Q: A leucine on one of the target's helices sits in the middle of this site. The target is a bacterial HTH cro/C1-type domain-containing protein, and the design is a 79-residue minibinder.

Target sequence: MQKRPVQPGRPAGSTTFDAELAQAFGAAVRALRMERGIAQESLANLAGIERSHMGKVERGEHMPTLAIIFKIAGALDCSTAALLAATESQLASSRA

Starting binder: SELGRYERRHRRIKRLAAKHGFAARFSNMWEGFEKKAREVARLQREGRDPKKQRRFLRQLRTMLRIMRMQLLKRIAAAQ

Predicted starting complex, target first:
Amino acid sequence: MQKRPVQPGRPAGSTTFDAELAQAFGAAVRALRMERGIAQESLANLAGIERSHMGKVERGEHMPTLAIIFKIAGALDCSTAALLAATESQLASSRA
Amino acid sequence: SELGRYERRHRRIKRLAAKHGFAARFSNMWEGFEKKAREVARLQREGRDPKKQRRFLRQLRTMLRIMRMQLLKRIAAAQ
């Protein structure tokens, strides 16, 4: 098995910021869901997404599309603005 | 049938939401319920996986409870 050099032109910031943002978003979703007493599987069903996909979102393993963000906010009965504000709060907390 | 009862409850919740002007707000949740209900109907037609059918029926019931509670909160807040 050969090792390959790191490809030039890969955005360094995209791997760090994207992961940090995905983790903050997942934490915000989890916090809002738990505050409402909703099981993760129930939130996934209400948002119309697979349970495993919701798990990955909450763990910060990837950032969902904008369409999925709207579906999650709808299932939580909150605005996307409120969900994003909670995300920003999680980012601030992780850096403190 | 159990599925039929849940589908009828879902329609009643949708009518209540429309009456009070909240249909659009909950439209994604309607779609989520309908998707899961179609999964149950498919499993029932195939005659397979009774444990999964029971689990999915419980999920539909839980979804109805959450939808109704969220809708009633919105109606009360609008008074």

How do they meet?

A: That leucine, Leu46, lies against Met29 from the binder's second helix and Met63, Ile66 and Met67 from its third. Binder Gln59 hydrogen-bonds to target Glu41 and Asn45, binder Gln70 hydrogen-bonds to the backbone of target Ala75, and binder Arg74 forms a salt bridge with target Asp77. Every structure and effect on binding described here is computed, not measured.

Q: What does Met29Lys do in the binder?

A: It is predicted to boost binding, and becomes the best design so far. Lysine's long carbon chain keeps methionine's contacts with target Leu46 and Ala75, while its amino group adds a hydrogen bond to the backbone of target Gly74. Binder Arg74 also settles against target Asp77.

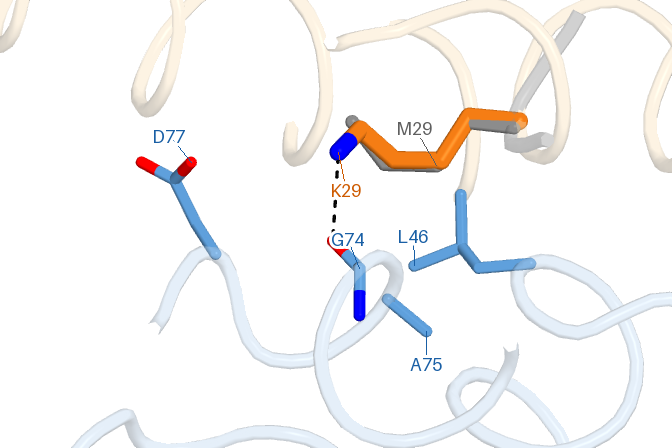
Met29Lys near target Leu46, Gly74, Ala75 and Asp77, with the old side chain gray, the new one orange and target residues blue. The close-ups each come from a single predicted structure, whose polar contacts are dashed; a bond that most other predictions lack is treated as absent in the text.

Q: With Lys29 carried forward, what about Arg74His?

A: Computed binding goes down sharply. Arginine forms a salt bridge with target Asp77, which a shorter, mostly neutral histidine probably cannot replace here. The variant has no reliable modelled placement.

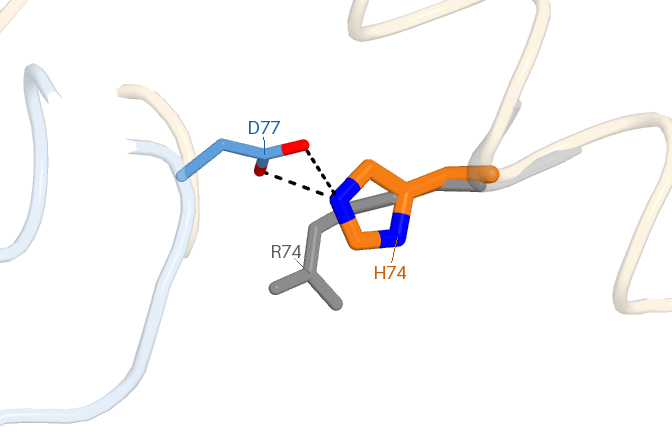
Arg74His beside target Asp77.

Q: And Lys29Met together with Arg74Pro?

A: This is expected to be a much weaker binder, and its position on the target is uncertain. The edits remove the groups that bond to target Gly74 and Asp77. Since the starting design forms an interface with Met29, helix-disrupting proline is the likelier cause of the uncertainty.

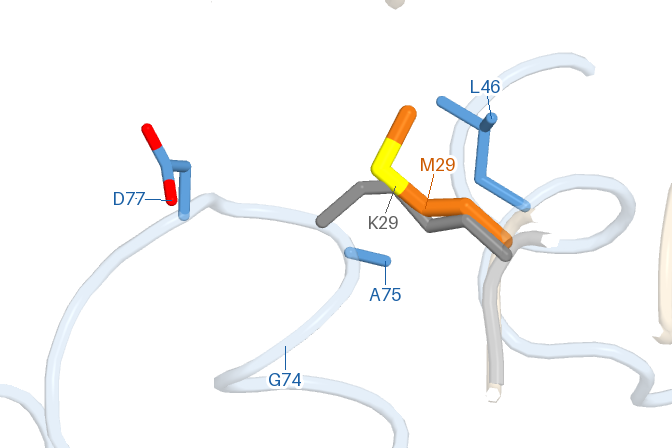
Lys29Met near target Leu46, Gly74, Ala75 and Asp77, with the variant overlaid on the earlier design's pose.

Q: How does Lys36Leu with Met63Ala fare?

A: The pair is predicted to weaken binding. Position 36, on the binder's second helix, only grazes target Asn45 with either side chain. Alanine gives up most of Met63's packing against target Asn45 and Leu46, and binder Gln59 loses its hydrogen bond to Asn45. Lost packing is a plausible cause, though neither edit is isolated.

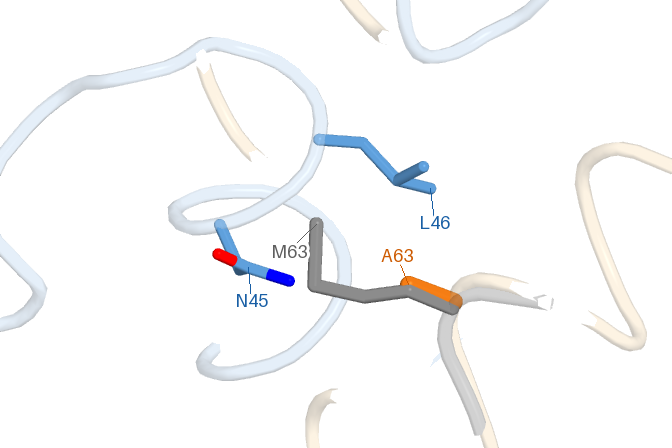
Met63Ala beside target Asn45 and Leu46.

Q: What happens with Asn28Ile plus Arg74His?

A: Computed binding goes up, and both edits join Lys29 in the best design so far. On the binder's second helix, Asn28 only brushes the target, whereas isoleucine rests against target Lys71 and Gly74. Binder His74 touches and hydrogen-bonds to target Asp77, whose salt bridge now comes from binder Lys29. Binder Lys35 gains a hydrogen bond to the backbone of target Gly48, while binder Gln70 loses its bond to target Ala75.

Because Arg74His alone is expected to hurt, Ile28 appears to make the difference in this pairing. Whether histidine beats arginine once Ile28 is present remains open.

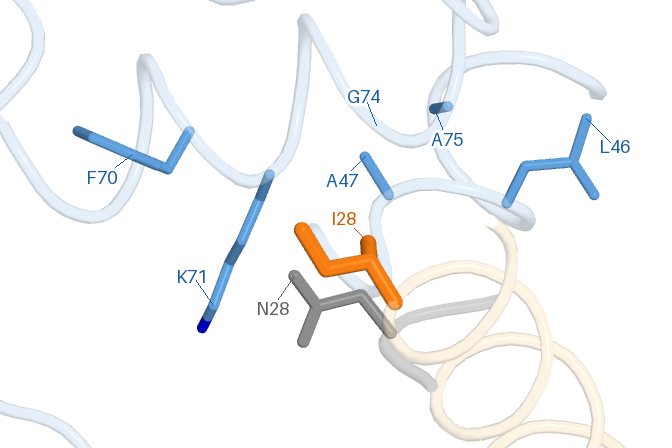
Asn28Ile among target residues including Leu46, Phe70, Lys71 and Gly74.

Q: From that design, what does Gly32Leu do?

A: It is predicted to diminish binding greatly. This second-helix glycine lies lightly against target Asn45, Leu46 and Gly48. Leucine presses on Gly48, and binder Gln70 regains its backbone bond, but binder Ile28 loses its packing and Lys29 its salt bridge. The added bulk seems to displace the helix.

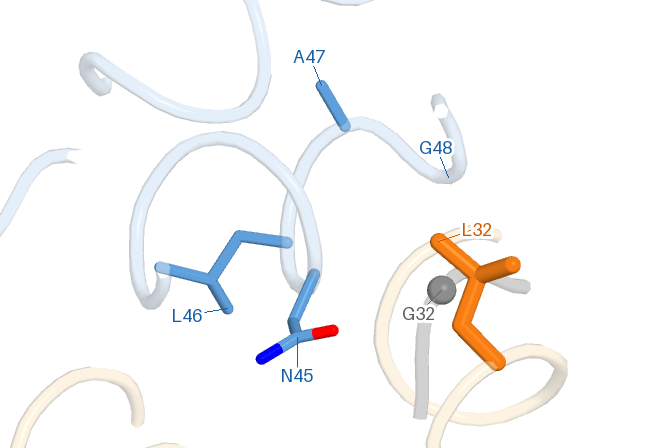
Gly32Leu facing target Asn45, Leu46, Ala47 and Gly48.

Q: What about Met67Phe, on the third helix?

A: Computed binding drops steeply. Both side chains contact target Leu46, but with phenylalanine, binder Ile28 loses touch with target Gly74. A rigid ring may fit less well than flexible methionine, although so small a contact change hardly explains the size of the drop.

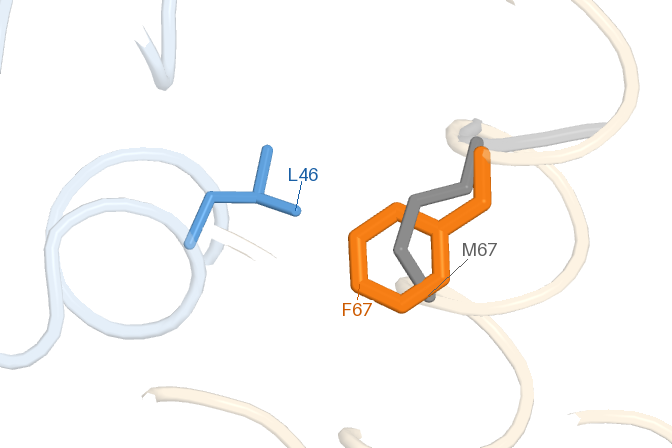
Met67Phe beside target Leu46.

Q: And Met63Ser, a turn away?

A: It is expected to hurt badly, and no dependable arrangement of the complex emerges. Small, polar serine presumably cannot cover target Asn45 and Leu46 as methionine does.

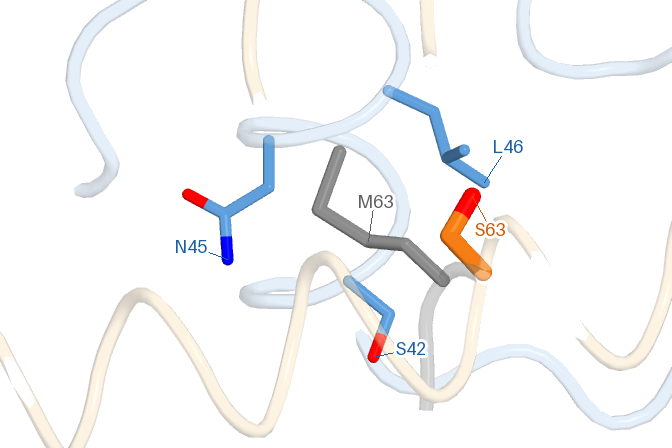
Met63Ser near target Ser42, Asn45 and Leu46, with the variant superimposed on the earlier design's pose.

Q: How does Met63Tyr compare with the best design so far?

A: It too is expected to be a far weaker binder, with contacts too uncertain to describe. Alongside the alanine and serine variants, this suggests that the surface at target Asn45 and Leu46 needs a side chain that is long and nonpolar without being broad.

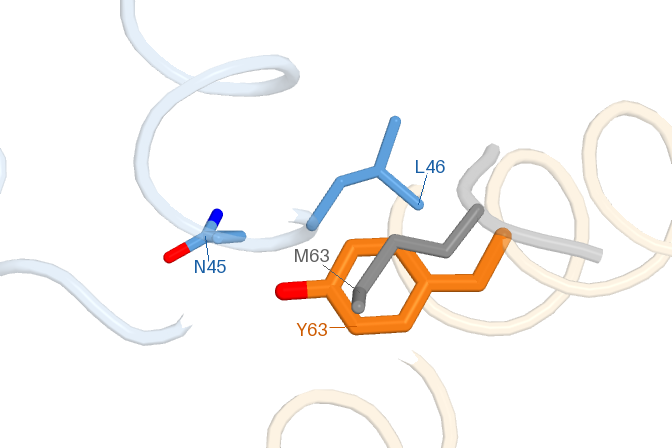
Met63Tyr beside target Asn45 and Leu46.

Q: Back on the second helix, what does Gly32Gln give?

A: A large fall in computed binding, and no trustworthy placement. Polar glutamine and nonpolar leucine both fare poorly where glycine approaches target Gly48, so the problem is probably lack of room.

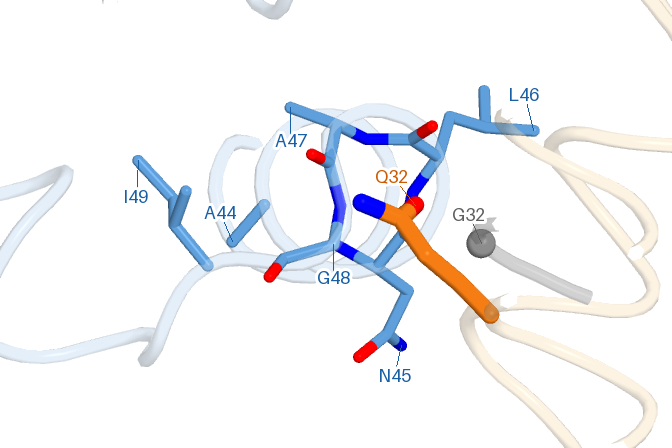
Gly32Gln near target Ala44 through Ile49, with the variant overlaid on the earlier design's pose.

Q: What about Ile28Ser?

A: It is predicted to weaken binding considerably. Serine hydrogen-bonds to target Asp77, but isoleucine's packing against target Lys71 and Gly74 disappears, as does the bond from binder Lys35 to target Gly48. The new polar contact apparently cannot repay those losses.

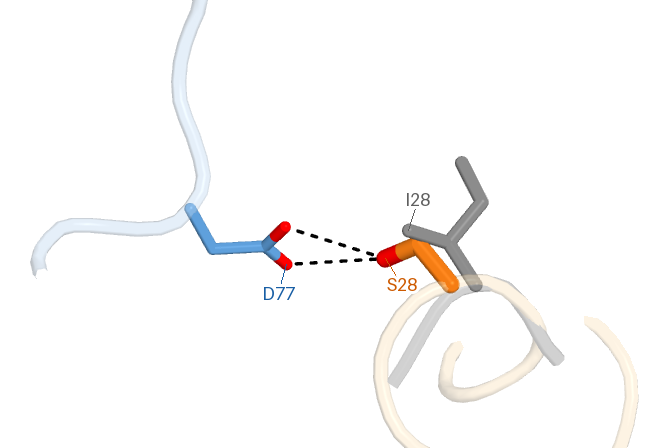
Ile28Ser near target Asp77, with the old binder overlaid on the new pose.

Q: What is the effect of Met67Tyr?

A: It is predicted to diminish binding severely. Methionine lies against target Leu46, whereas the tyrosine variant cannot be placed with any certainty. With phenylalanine also faring poorly here, the likely obstacle is the aromatic ring they share, more than tyrosine's hydroxyl group.

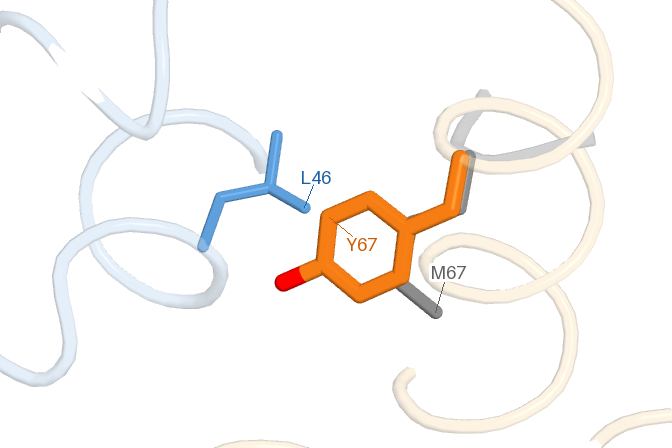
Met67Tyr beside target Leu46.

Q: And Lys29Tyr, on the second helix?

A: Computed binding goes down a long way, and the binder's position is unresolved. Lysine lies along target Leu46 and Ala75, bonds to the backbone of target Gly74 and pairs with target Asp77. An uncharged aromatic side chain is unlikely to do all of that.

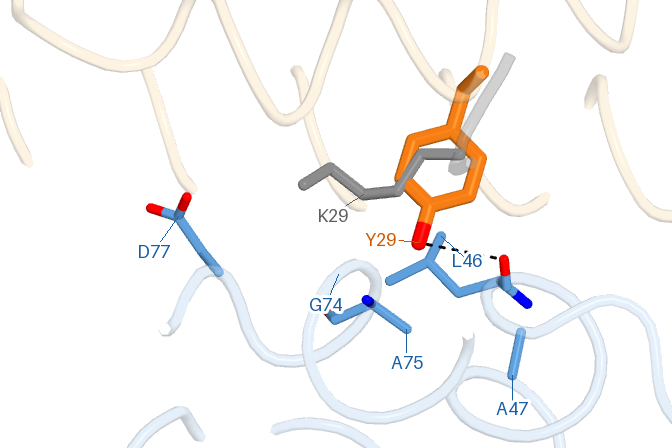
Lys29Tyr among target Leu46, Ala47, Gly74, Ala75 and Asp77.

Q: What does Gln70His do on the third helix?

A: Predicted binding stays about the same, so the edit is not kept. Histidine rests against target Asp77 as glutamine does. Binder Ile28 loses contact with target Gly74, binder Met67 leaves target Leu46, and binder Glu39 nears the similarly charged target Glu50. The contacts do not explain why this costs so little.

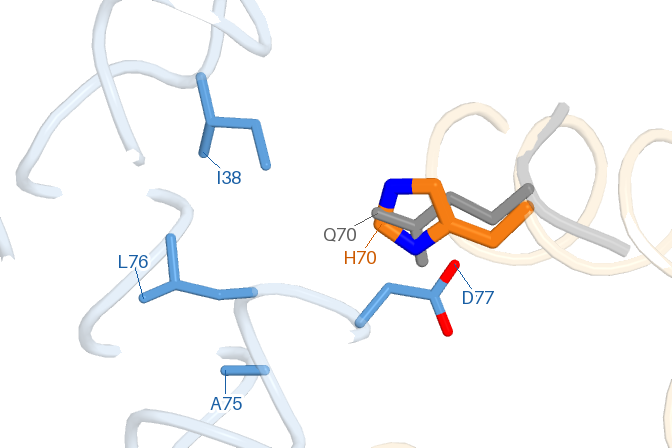
Gln70His near target Ile38, Ala75, Leu76 and Asp77.

Q: How about Lys36Arg?

A: Computed binding is essentially unchanged, and Lys36 stays. Arginine reaches target Asn45 with a hydrogen bond where lysine only skims it, but binder Ile28 slips away from target Gly74. The two changes may offset each other, or the new bond may be worth little in competition with water.

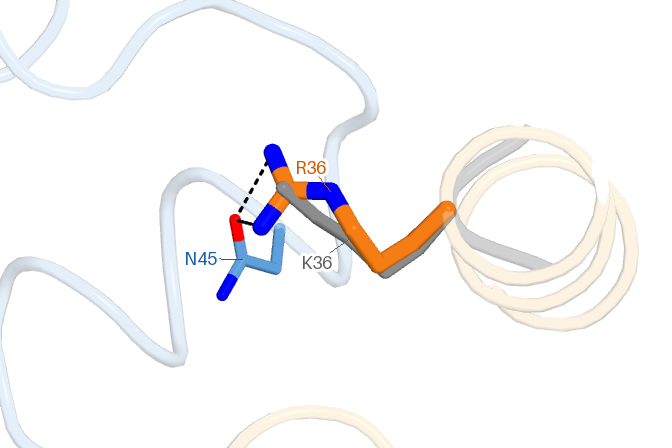
Lys36Arg beside target Asn45.

Q: What happens with Ile66Met, on the third helix?

A: It is expected to hurt a great deal. Methionine keeps isoleucine's contacts with target Ile38 and Leu46 and also reaches target Ser42, but binder Met67 no longer rests on Leu46. The longer side chain may disturb its neighbour's fit, so touching more of the target need not be a gain.

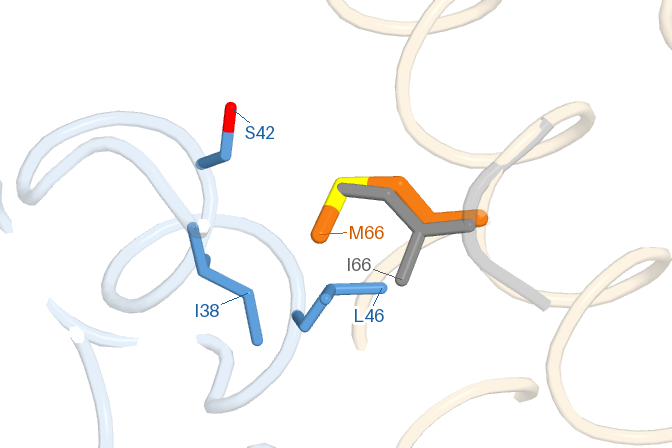
Ile66Met among target Ile38, Ser42 and Leu46.

Q: And Gln70Met?

A: It is predicted to strengthen binding, and Met70 enters the best design so far. Methionine lies against target Asp77 just as glutamine does, so the contacts alone do not explain the gain. In the preceding design, Gln70 already lacks its hydrogen bond to target Ala75, and a flexible nonpolar side chain may be easier to bury there than a polar amide or histidine ring.

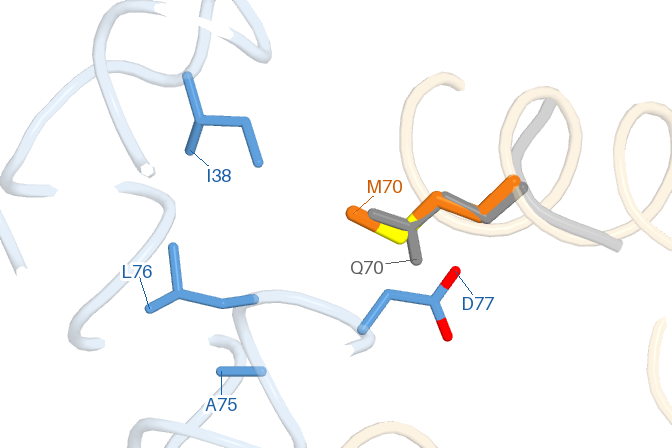
Gln70Met near target Ile38, Ala75, Leu76 and Asp77.

Q: With Met70 in place, how does Lys29Trp plus Met63Phe fare?

A: The variant is expected to be a much weaker binder, and has no clear orientation on the target. Tryptophan removes the amino group that bonds to target Gly74 and Asp77, while phenylalanine puts a rigid ring where methionine fits against target Asn45 and Leu46. Either or both could be responsible, as tyrosine fares poorly at each position.

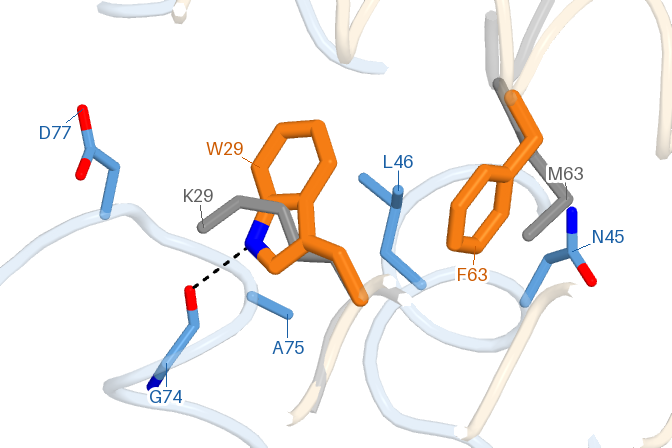
Lys29Trp and Met63Phe among target Asn45, Leu46, Gly74, Ala75 and Asp77.

Q: What does Tyr6Leu do, on the binder's first helix?

A: Computed binding holds about level, and the edit is not carried forward. Neither side chain makes lasting contact with the target. Binder Lys36 picks up a hydrogen bond to target Asn45, which, as with Arg36, brings no evident benefit.

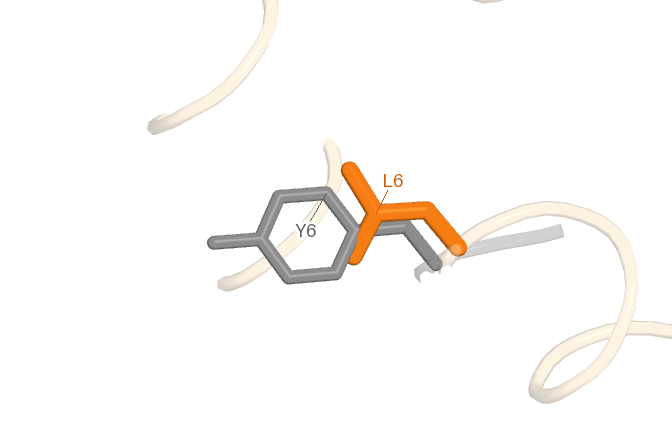
Tyr6Leu, with no target residue near enough to be drawn.

Q: Which design is best overall?

A: The one carrying Asn28Ile, Met29Lys, Gln70Met and Arg74His. It is expected to be a far stronger binder than the starting design, and its interface is modelled with confidence.

Final binder: SELGRYERRHRRIKRLAAKHGFAARFSIKWEGFEKKAREVARLQREGRDPKKQRRFLRQLRTMLRIMRMMLLKHIAAAQ

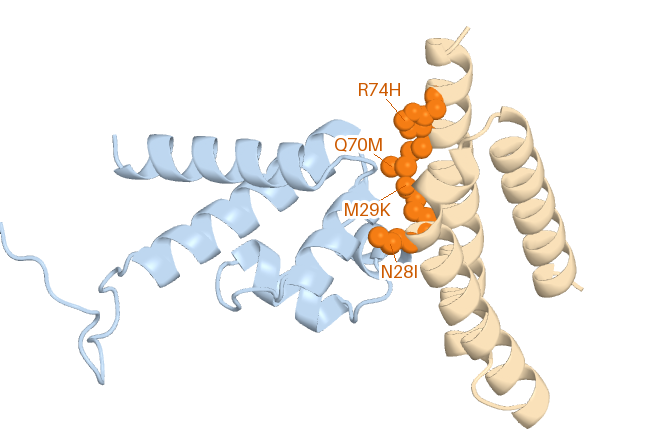
The whole final complex, with the target pale blue, the binder pale orange and the side chains that differ from the start as orange spheres.

Q: So what does this target want from a binder?

A: The predictions favor a nonpolar, nonaromatic cluster around target Leu46, made of binder Met63, Ile66 and Met67. On the binder's second helix, they favor a nonpolar side chain such as Ile28 against target Lys71 and Gly74, and tiny Gly32 where the helix passes target Gly48. Binder position 29 does best with lysine, whose chain covers target Leu46 and Ala75 while its charged tip reaches target Gly74 and Asp77.

Beside target Asp77, binder Met70 is preferred, and His74 serves when Ile28 is present. Hydrogen bonds from binder Gln59 and Lys35 complete the modelled interface, though no variant edits them.

The predictions argue against aromatic rings at binder positions 29, 63 and 67, small side chains at 28 and 63, bulk at 32, methionine at 66 and probably proline at 74. They also give little reason to seek an extra hydrogen bond at the expense of existing packing.